User: The target is precorrin methylase from Rhodobacterales, possibly just one domain of it.
Target sequence: MECRKMQVIAGFGFRGSAGLDSLRDALHRTAQSHRLTALATPADKAEAACLRALANDLNLPVIAVTAENLNQPKTASHSPRVQQLRKTGSVAEAAALSAAGTGARLISTRQVSHDRTATCAVAEGGT
Starting binder, an antibody Fv with its heavy chain (HC) and light chain (LC): VH: EVQLVESGGGLIQPGGSLRLSCAASGLTLSEYRMHWVRQAPGKGLEWVSVLQISGSTQYADSVKGRFTISRNNSKNTLYLQMNSLRAEDTAIYYCARLDYTNGLSWGQGTLVTVSS VL: DIQMTQSPSSVSASVGDRVTITCRASQGVGLRFAWYQQKPGKAPQLLIYAASFLKSGVPPRFSGSGSGTDFTLTITSLQPEDFASYYCQQYSYSSTITFGGGTKVEIK

Backbone model:
Amino acid sequence: MECRKMQVIAGFGFRGSAGLDSLRDALHRTAQSHRLTALATPADKAEAACLRALANDLNLPVIAVTAENLNQPKTASHSPRVQQLRKTGSVAEAAALSAAGTGARLISTRQVSHDRTATCAVAEGGT
Amino acid sequence: EVQLVESGGGLIQPGGSLRLSCAASGLTLSEYRMHWVRQAPGKGLEWVSVLQISGSTQYADSVKGRFTISRNNSKNTLYLQMNSLRAEDTAIYYCARLDYTNGLSWGQGTLVTVSS
Amino acid sequence: DIQMTQSPSSVSASVGDRVTITCRASQGVGLRFAWYQQKPGKAPQLLIYAASFLKSGVPPRFSGSGSGTDFTLTITSLQPEDFASYYCQQYSYSSTITFGGGTKVEIK
Repeated sequence: MECRKMQVIAGFGFRGSAGLDSLRDALHRTAQSHRLTALATPADKAEAACLRALANDLNLPVIAVTAENLNQPKTASHSPRVQQLRKTGSVAEAAALSAAGTGARLISTRQVSHDRTATCAVAEGGT
Repeated sequence: EVQLVESGGGLIQPGGSLRLSCAASGLTLSEYRMHWVRQAPGKGLEWVSVLQISGSTQYADSVKGRFTISRNNSKNTLYLQMNSLRAEDTAIYYCARLDYTNGLSWGQGTLVTVSS
Repeated sequence: DIQMTQSPSSVSASVGDRVTITCRASQGVGLRFAWYQQKPGKAPQLLIYAASFLKSGVPPRFSGSGSGTDFTLTITSLQPEDFASYYCQQYSYSSTITFGGGTKVEIK
């Protein structure tokens, strides 16, 4: 039986004023930066310079999460992942859970940078 | 709109030198890791070189010591200087940038033919 | 060096067929993994990134799966425009890139 490999996804929400150090700070506060397999953010922010810089430093891809996947419809309420997305008010948590896939759970809830411009959450998934 | 346009390919004899250019528009090259990838006729893709954002470089073993990757920021142009060319260097050479996906976005390529 | 073993090297298929292409990395690559499509005479185009995420504009009949060392590209209903060559790619921590040997999908 093959050992299951977990996807560990850092999801980010941030203001236009956020810089690379804002994202680093939010990520550091999660205490999960050493295990990451990808970063995630809403699709309209996936090419932001601060996030590209972080992704380059960490050598990780950024998953662009669509607005539909961030705001899952009520008909998927039986899925633990969808239920958690519907309960969260955090873009960071929603992006992390959506990108982590089936069976995703938060292993760090939303953390806020000191300058309050960036948020980060971490989710773990099975696929 | 982002575009990468390669030029400078052509026919050259073994032992010769050739300089490829990749002009970029719609992006600033120094903000991205930039790659050269080649494809011999009828063959698969072969990574050649990377220029890191920091300016450091790495090369495939098959081209080390013969090829040099560089850029000119004021012209927004990437280069590949190819020296001591061999028949096995015959390929289409693609310029490519590494984007947020950790995947490559490619130009259309320029053909280099090394033949007597 | 990470080696990428891609199979099959070619497949003959008809419109509507399901096609599966596999790629194995010699070491774990996490989600530093992508699939490309290349039509004759054209540059490769990114199809799937982070193993399973479709690049914008890619039709949903394409899907990717896997993590670590074993990866699969699936086309669930082959269309005429899908006859092309496909390549897997990993991006190493050392910033080098390795491609699989390619798979040519041909009309039967």
Every structure and binding outcome we discuss is the output of a structure prediction model, not a measurement. Residues are numbered sequentially along each chain. Step 1 is LC F53L. F53 is in CDR-L2 and packs against I63 and A99 of the target. Is F53L something I'd regret ordering, binding-wise?

Expert: Probably; predicted binding gets much worse. The model no longer settles on a reliable placement for the complex, so no new contacts can be read for L53. Leucine is still greasy, which suggests that the size and flat aromatic ring of F53 matter against I63 and A99, not just its oiliness. The starting design stays the reference.

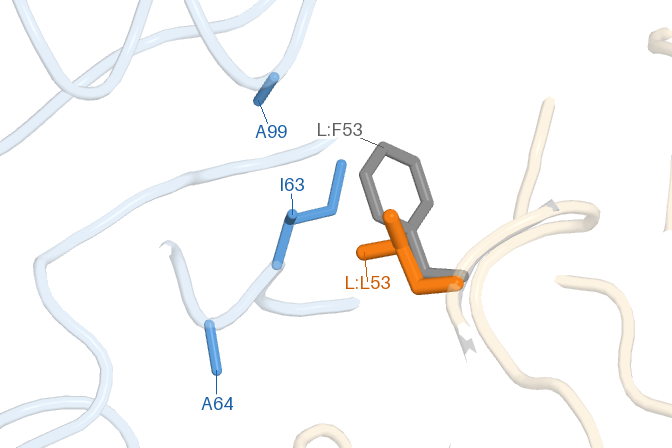
LC F53L laid onto the earlier design's pose near target residues I63, A64 and A99, with the old side chain in gray, the new one in orange and the target's residues in blue. Throughout, dashed lines are the polar contacts of just the one model drawn; the text counts only contacts that most of the models share.

User: Step 2 joins three light-chain mutations, R32Y/Y49I/F53T. What do the old residues do, and does the variant retain, exceed or fall short of the binding of the reference?

Expert: R32, in CDR-L1, uses its side chain to hydrogen-bond to the backbone of the target's N59. Y49, a framework residue, does the same to the backbone of A64, and F53 packs on I63 and A99. The triple variant is predicted to fall far short of the reference. Again there is no dependable pose from which to read new contacts. Isoleucine and threonine can't replace an aromatic ring, and tyrosine lacks arginine's charge and reach, but with three mutations made together the blame can't be divided. The reference is unchanged.

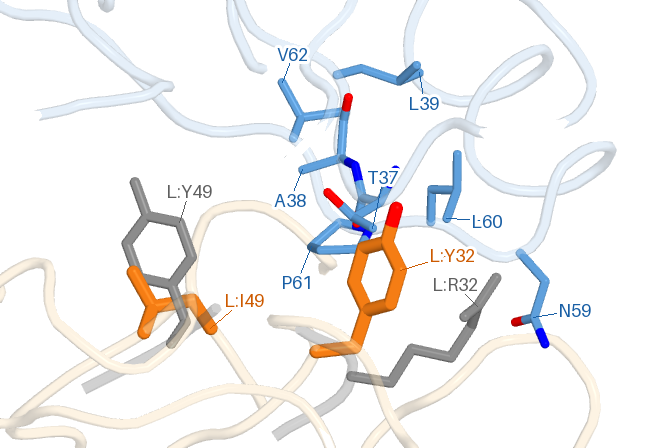
LC R32Y and Y49I laid onto the earlier design's pose, near target residues T37, A38, N59, L60, P61 and V62.

User: Step 3 is LC G30D, in CDR-L1. G30 has no steady contact with the target. Better binder, worse binder, or equivalent?

Expert: Better binder, by prediction. D30 forms a salt bridge with the target's K5 and also packs on T37. The likely reason is simple: a negative side chain now sits beside a positive lysine, where glycine had no side chain to offer. G30D is carried forward, so the reference is now the starting design plus this mutation.

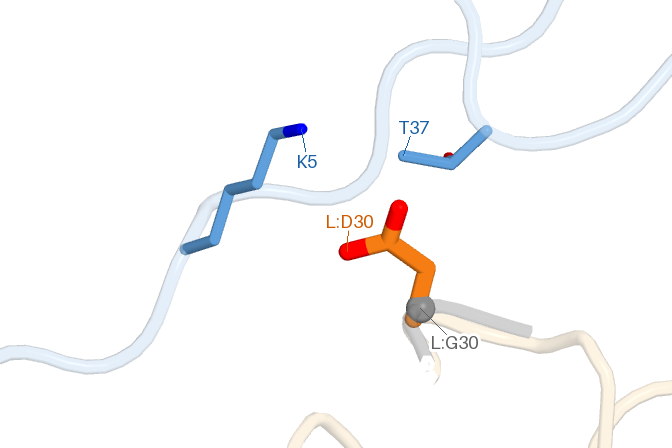
LC G30D beside target residues K5 and T37.

User: Step 4 combines HC Y100E with LC F53L/Y91N. Y100 is in CDR-H3, where it packs on A46, E47 and V62 and shares a backbone-to-backbone hydrogen bond with V62. F53 still packs on I63 and A99, while Y91, in CDR-L3, only grazes P61 in this reference. Is the combination a neutral change as far as binding goes?

Expert: No, it's predicted to be strongly detrimental, and the model offers no trustworthy arrangement of the new side chains. F53L already did badly alone in step 1, so it may account for much of the loss. Y100E would also put a negative charge close to the target's own negative E47, which is unlikely to help, but this step can't show how much that or Y91N contributes. The reference stays as it was.

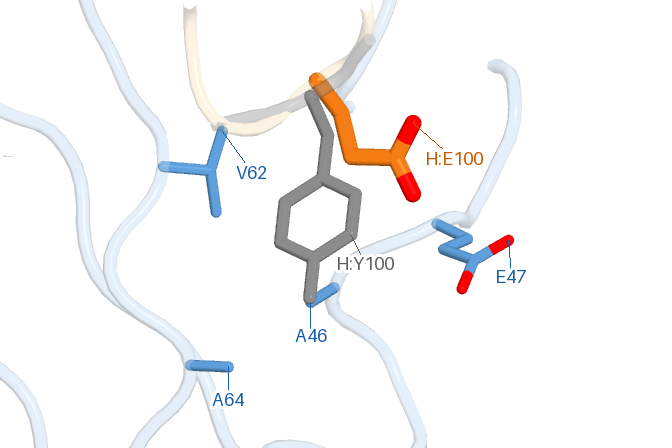
HC Y100E laid onto the earlier design's pose, near target residues A46, E47, V62 and A64.

User: Step 5 is HC N102D with LC D30K/L31T. N102, in CDR-H3, packs on P61. D30 has the salt bridge with K5 and the contact with T37, and its neighbour L31 packs on Q7 and T37. Would I regret ordering this one, binding-wise?

Expert: Probably; the computed binding is much worse, and no confident complex comes out. The D30K part reverses the charge that pairs with K5, setting lysine against lysine, which plausibly hurts. L31T also trades a greasy side chain for a smaller, more polar one. The three mutations were not separated, so neither can be held responsible on its own. D30, L31 and N102 all remain in the reference.

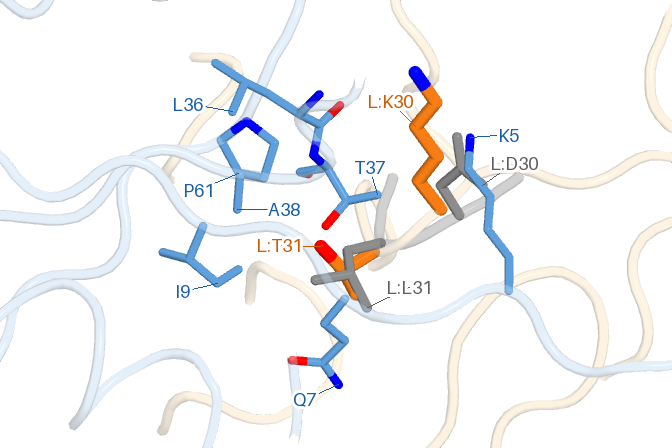
LC L31T and D30K laid onto the earlier design's pose, near target residues K5, Q7, T37 and P61.

User: Step 6 is HC T101N/G103S with LC Y93L. What do those positions touch, and does the variant retain, exceed or fall short of the binding of the reference?

Expert: Not much, in the current reference. T101 lightly touches P61 and V62, G103 has no steady contact, and Y93, in CDR-L3, only brushes N59. Even so, the variant is predicted to exceed the reference. N101 keeps the same light touch as T101, and S103 still makes no steady contact. The backbone of L93 now hydrogen-bonds to N59, while L31 loses its packing on T37 and A50 loses its packing on P61. The gain therefore isn't clearly explained by the contacts, and none of the three mutations can claim it alone. All three are carried forward, alongside G30D.

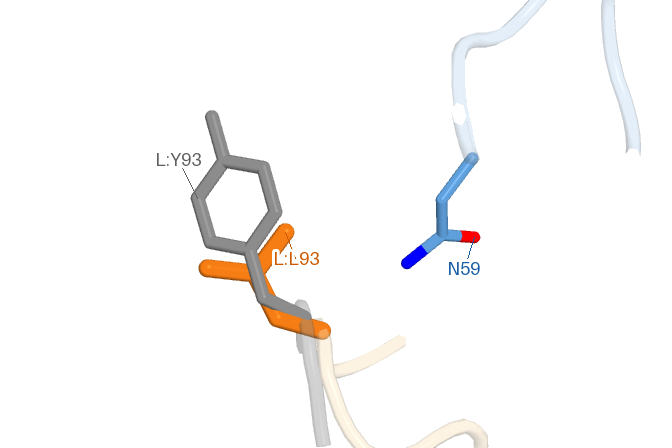
LC Y93L beside target residue N59.

User: Step 7 is LC Y49H. Y49 packs on I63, and its side chain hydrogen-bonds to the backbone of A64. Better binder, worse binder, or equivalent?

Expert: Worse binder, by a wide margin in the prediction. H49 has only faint contact with V62 and A64, and the hydrogen bond to A64 is gone. The backbone hydrogen bond from S92 to N59 disappears as well. Histidine is aromatic and polar too, but it is smaller than tyrosine, and it apparently doesn't fill the same role here. Y49 stays in the reference.

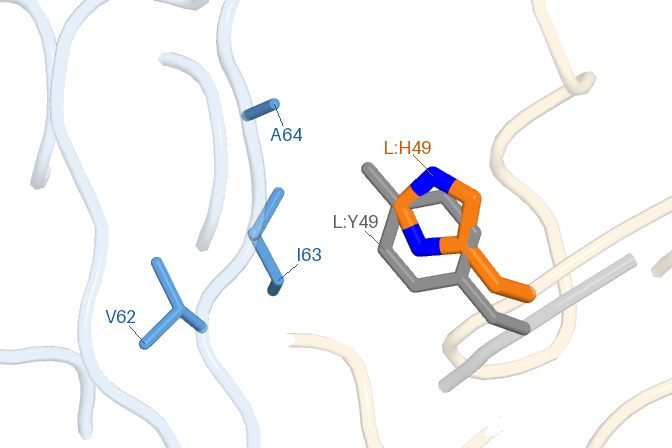
LC Y49H near target residues V62, I63 and A64.

User: Step 8 is LC R32I, this time with nothing else changed. R32 still holds the backbone of N59 through its side chain. Is it a neutral change as far as binding goes?

Expert: No, it's predicted to be strongly detrimental. The model finds no reliable placement for I32. Isoleucine is purely greasy and can't make the hydrogen bond that R32 gives to N59, which is the likeliest reason for the drop. Unlike step 2, this tests the position by itself, and it points to R32 as important. The reference is unchanged.

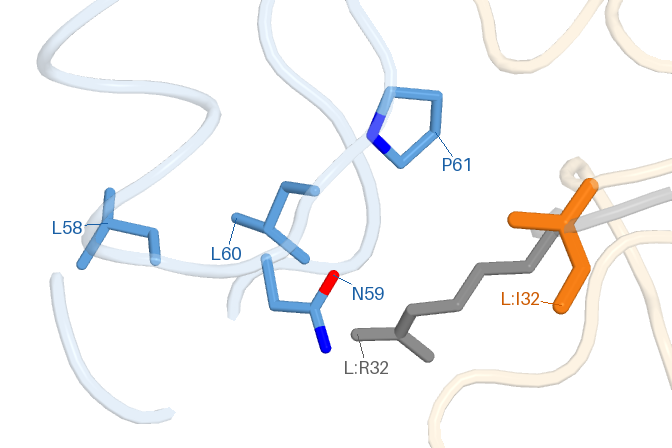
LC R32I near target residues L58, N59, L60 and P61.

User: Step 9 is LC A50D. A50 is a small residue in CDR-L2, packed on I63. Would I regret ordering A50D, binding-wise?

Expert: Probably; predicted binding gets much worse, with no confident pose to examine. D30 helped where it met a lysine, but here the neighbour is the greasy side chain of I63. A charged side chain gains nothing from that contact and would have to give up water to sit there, so the mismatch is a reasonable explanation. A50 stays.

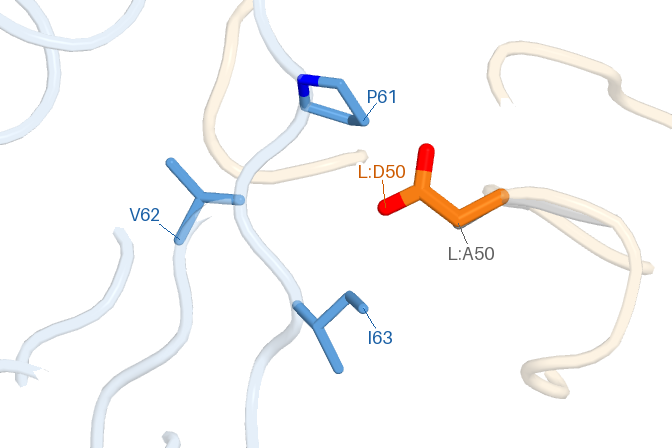
LC A50D laid onto the earlier design's pose, near target residues P61, V62 and I63.

User: Step 10 is HC N102L. N102 packs on P61. Does N102L retain, exceed or fall short of the binding of the reference?

Expert: It exceeds it, according to the prediction. L102 keeps the contact with P61 and adds packing on L60. Elsewhere, D30 on the light chain picks up a salt bridge with the target's R35. A greasy side chain suits the greasy pair L60 and P61 better than a polar asparagine does, which probably helps. This was a single mutation, so the gain belongs to N102L. It joins G30D, T101N, G103S and Y93L in the reference.

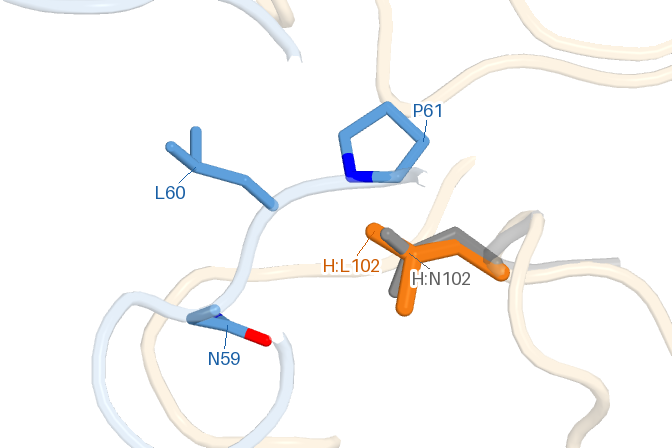
HC N102L near target residues N59, L60 and P61.

User: Step 11 is HC Y32W/R33L with LC R32L. In CDR-H1, Y32 packs on R52, while R33 hydrogen-bonds to N56 and N59 and packs on N56. LC R32 has its usual hydrogen bond to N59. Better binder, worse binder, or equivalent?

Expert: Worse binder, and by a lot in the model's estimate, with no dependable pose. Both leucines replace arginines that hydrogen-bond to the target, and leucine's side chain can't do that. LC R32 had already proved sensitive in step 8, so its loss could be enough to explain the result. That leaves Y32W and R33L on the heavy chain unresolved. The reference stays put.

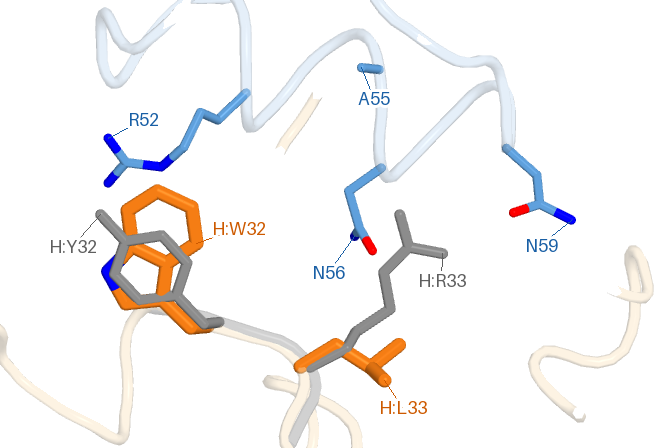
HC R33L and Y32W laid onto the earlier design's pose, near target residues R52, A55, N56 and N59.

User: Step 12 is HC Y100P. Y100 now packs on A46, E47, V62 and A64, and keeps its backbone-to-backbone hydrogen bond with V62. Is Y100P a neutral change as far as binding goes?

Expert: Yes, about neutral by prediction. P100 packs on E47, R52 and V62, giving up A46 and A64, and the backbone hydrogen bond with V62 survives. That surviving bond may be why losing such a large side chain costs so little. With no clear gain, Y100 stays in the reference.

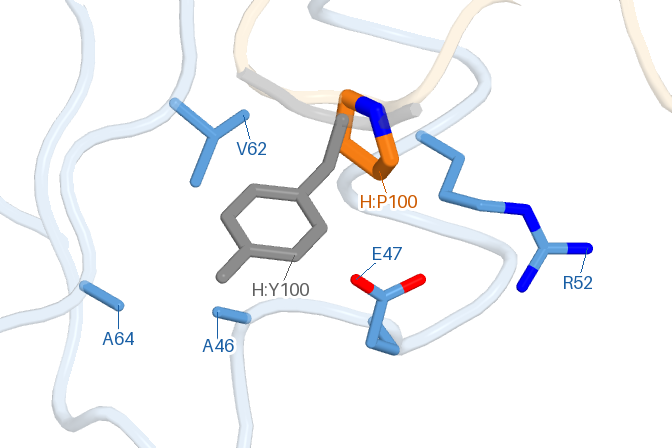
HC Y100P near target residues A46, E47, R52, V62 and A64.

User: Step 13 is LC R32P, replacing the arginine that reaches the backbone of N59. Is R32P something I'd regret ordering, binding-wise?

Expert: Probably; the predicted binding is much worse. P32 does pack on P61, but the hydrogen bond to N59 is gone. So are D30's salt bridge with R35, L31's packing on Q7 and A50's packing on I63. A new greasy contact doesn't seem to make up for losing arginine's polar one. The reference keeps R32.

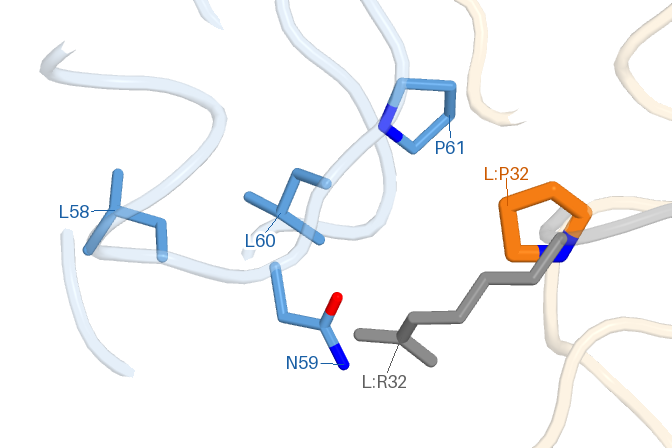
LC R32P near target residues L58, N59, L60 and P61.

User: Step 14 is HC N101F. N101 touches P61 and V62 only lightly. Does the variant retain, exceed or fall short of the binding of the reference?

Expert: It falls far short, in the prediction. F101 touches P61 and V62 no more firmly than N101 did. A50 gains packing on P61, but L93 loses its backbone hydrogen bond to N59. That loss may contribute, though the contacts don't fully account for so large a drop. N101 stays.

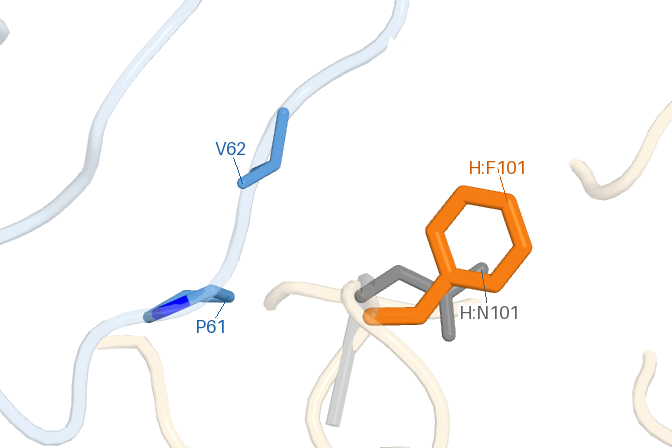
HC N101F near target residues P61 and V62.

User: Step 15 is LC Y49L. Y49 has its packing on I63 and its side-chain hydrogen bond to the backbone of A64. Better binder, worse binder, or equivalent?

Expert: Worse binder, again by a large predicted margin. L49 has no steady contact with the target. D30 loses its salt bridge with R35, and L93 swaps its backbone hydrogen bond to N59 for packing on that residue. As with histidine in step 7, the hydrogen bond to A64 is lost, and leucine has no polar group to restore it. Y49 stays in the reference.

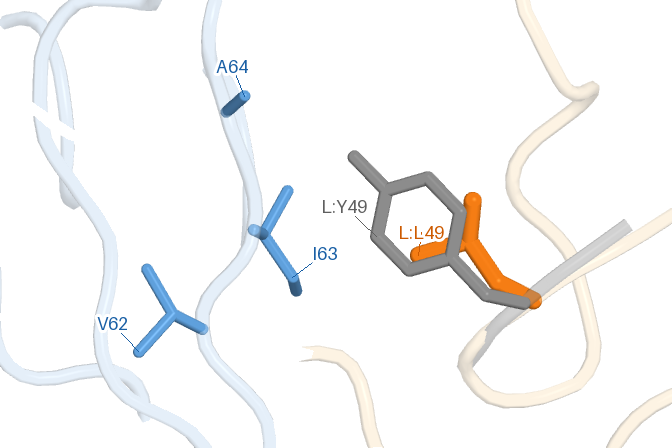
LC Y49L near target residues V62, I63 and A64.

User: Step 16 returns to HC N101, this time as N101A, with the same light contacts to P61 and V62 at stake. Is it a neutral change as far as binding goes?

Expert: No, it's predicted to be detrimental, though not as severely as N101F. A101 keeps the same light touch on P61 and V62, so the listed contacts don't explain the loss. The reference keeps N101.

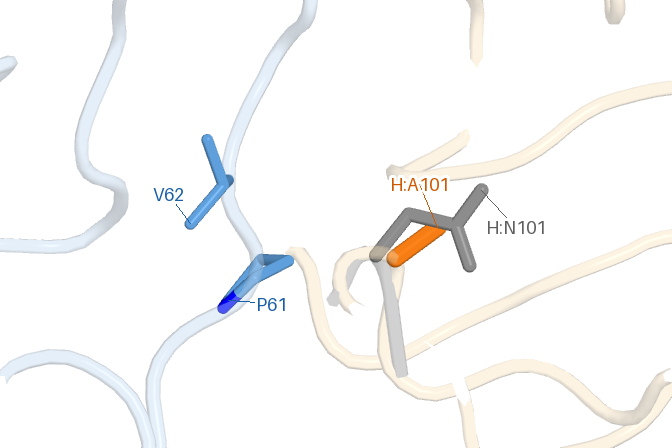
HC N101A near target residues P61 and V62.

User: Step 17 is HC Y32D/L102F with LC G28Q. Y32 packs on R52, L102 packs on L60 and P61, and G28, in CDR-L1, barely meets K5. Would I regret ordering this, binding-wise?

Expert: Not really; predicted binding is about unchanged. F102 packs on N59 as well as L60 and P61, so another large greasy side chain seems to be accommodated there. D32 has only slight contact with R52, and Q28 touches K5 as lightly as G28 did. On the debit side, HC R97 now lies near R52, which has the same charge, and S92 loses its backbone hydrogen bond to N59. Gains and losses may be cancelling out, but the three mutations can't be told apart. None is carried forward.

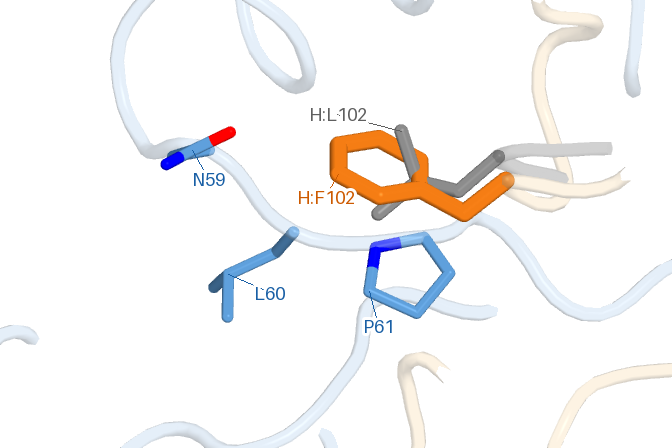
HC L102F near target residues N59, L60 and P61.

User: Which design is best overall, and what does this target want from a binder?

Expert: The best is the reference from step 10: the starting design with HC T101N/N102L/G103S and LC G30D/Y93L. It is predicted to bind far better than the start.
Final design: VH: EVQLVESGGGLIQPGGSLRLSCAASGLTLSEYRMHWVRQAPGKGLEWVSVLQISGSTQYADSVKGRFTISRNNSKNTLYLQMNSLRAEDTAIYYCARLDYNLSLSWGQGTLVTVSS VL: DIQMTQSPSSVSASVGDRVTITCRASQGVDLRFAWYQQKPGKAPQLLIYAASFLKSGVPPRFSGSGSGTDFTLTITSLQPEDFASYYCQQYSLSSTITFGGGTKVEIK

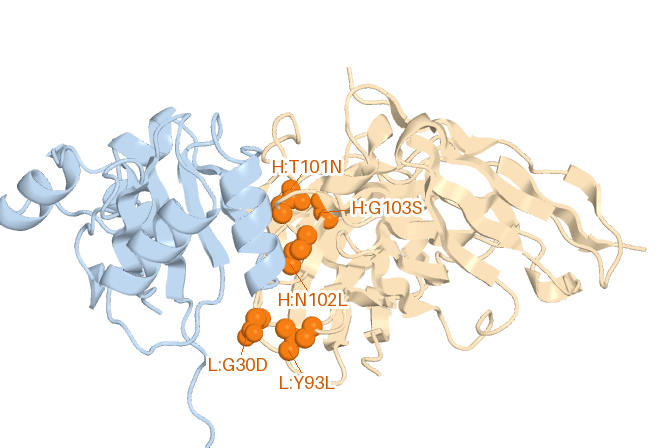
The whole final complex, with the target in pale blue, the binder in pale orange and the side chains that differ from the start as orange spheres.

The predictions favor a light chain that keeps a few demanding positions intact. Position 32 wants arginine, whose side chain holds the backbone of N59; isoleucine and proline each fail there alone, and tyrosine and leucine fail in combinations. Position 49 wants tyrosine, for I63 and the backbone of A64, since histidine and leucine both fail. Position 53 wants phenylalanine against I63 and A99, as even leucine is too great a change. Position 50 should stay small and uncharged beside I63.

Position 30 favors an acid, which can pair with the target's K5 and R35. A lysine there looks unwise, although it was tested only alongside other mutations.

On the heavy chain, position 102 wants a greasy side chain for L60 and P61. Leucine is the clear gain, and phenylalanine appears only in a combination that breaks even. Position 101 favors asparagine over alanine or phenylalanine, for reasons the contacts don't reveal. Position 100 is more forgiving, since proline matches tyrosine while keeping the backbone bond to V62, but an acid near E47 is a doubtful choice.

In CDR-H1, E31 forms a salt bridge with R52 and R33 hydrogen-bonds to N56 and N59. E31 was never varied and R33 only in company, so keeping both is the cautious choice, not a proven need. In general, the predictions favor placing acids by the target's lysine and arginines, greasy side chains by its greasy patches, and leaving the arginine and tyrosine that hold its backbone alone.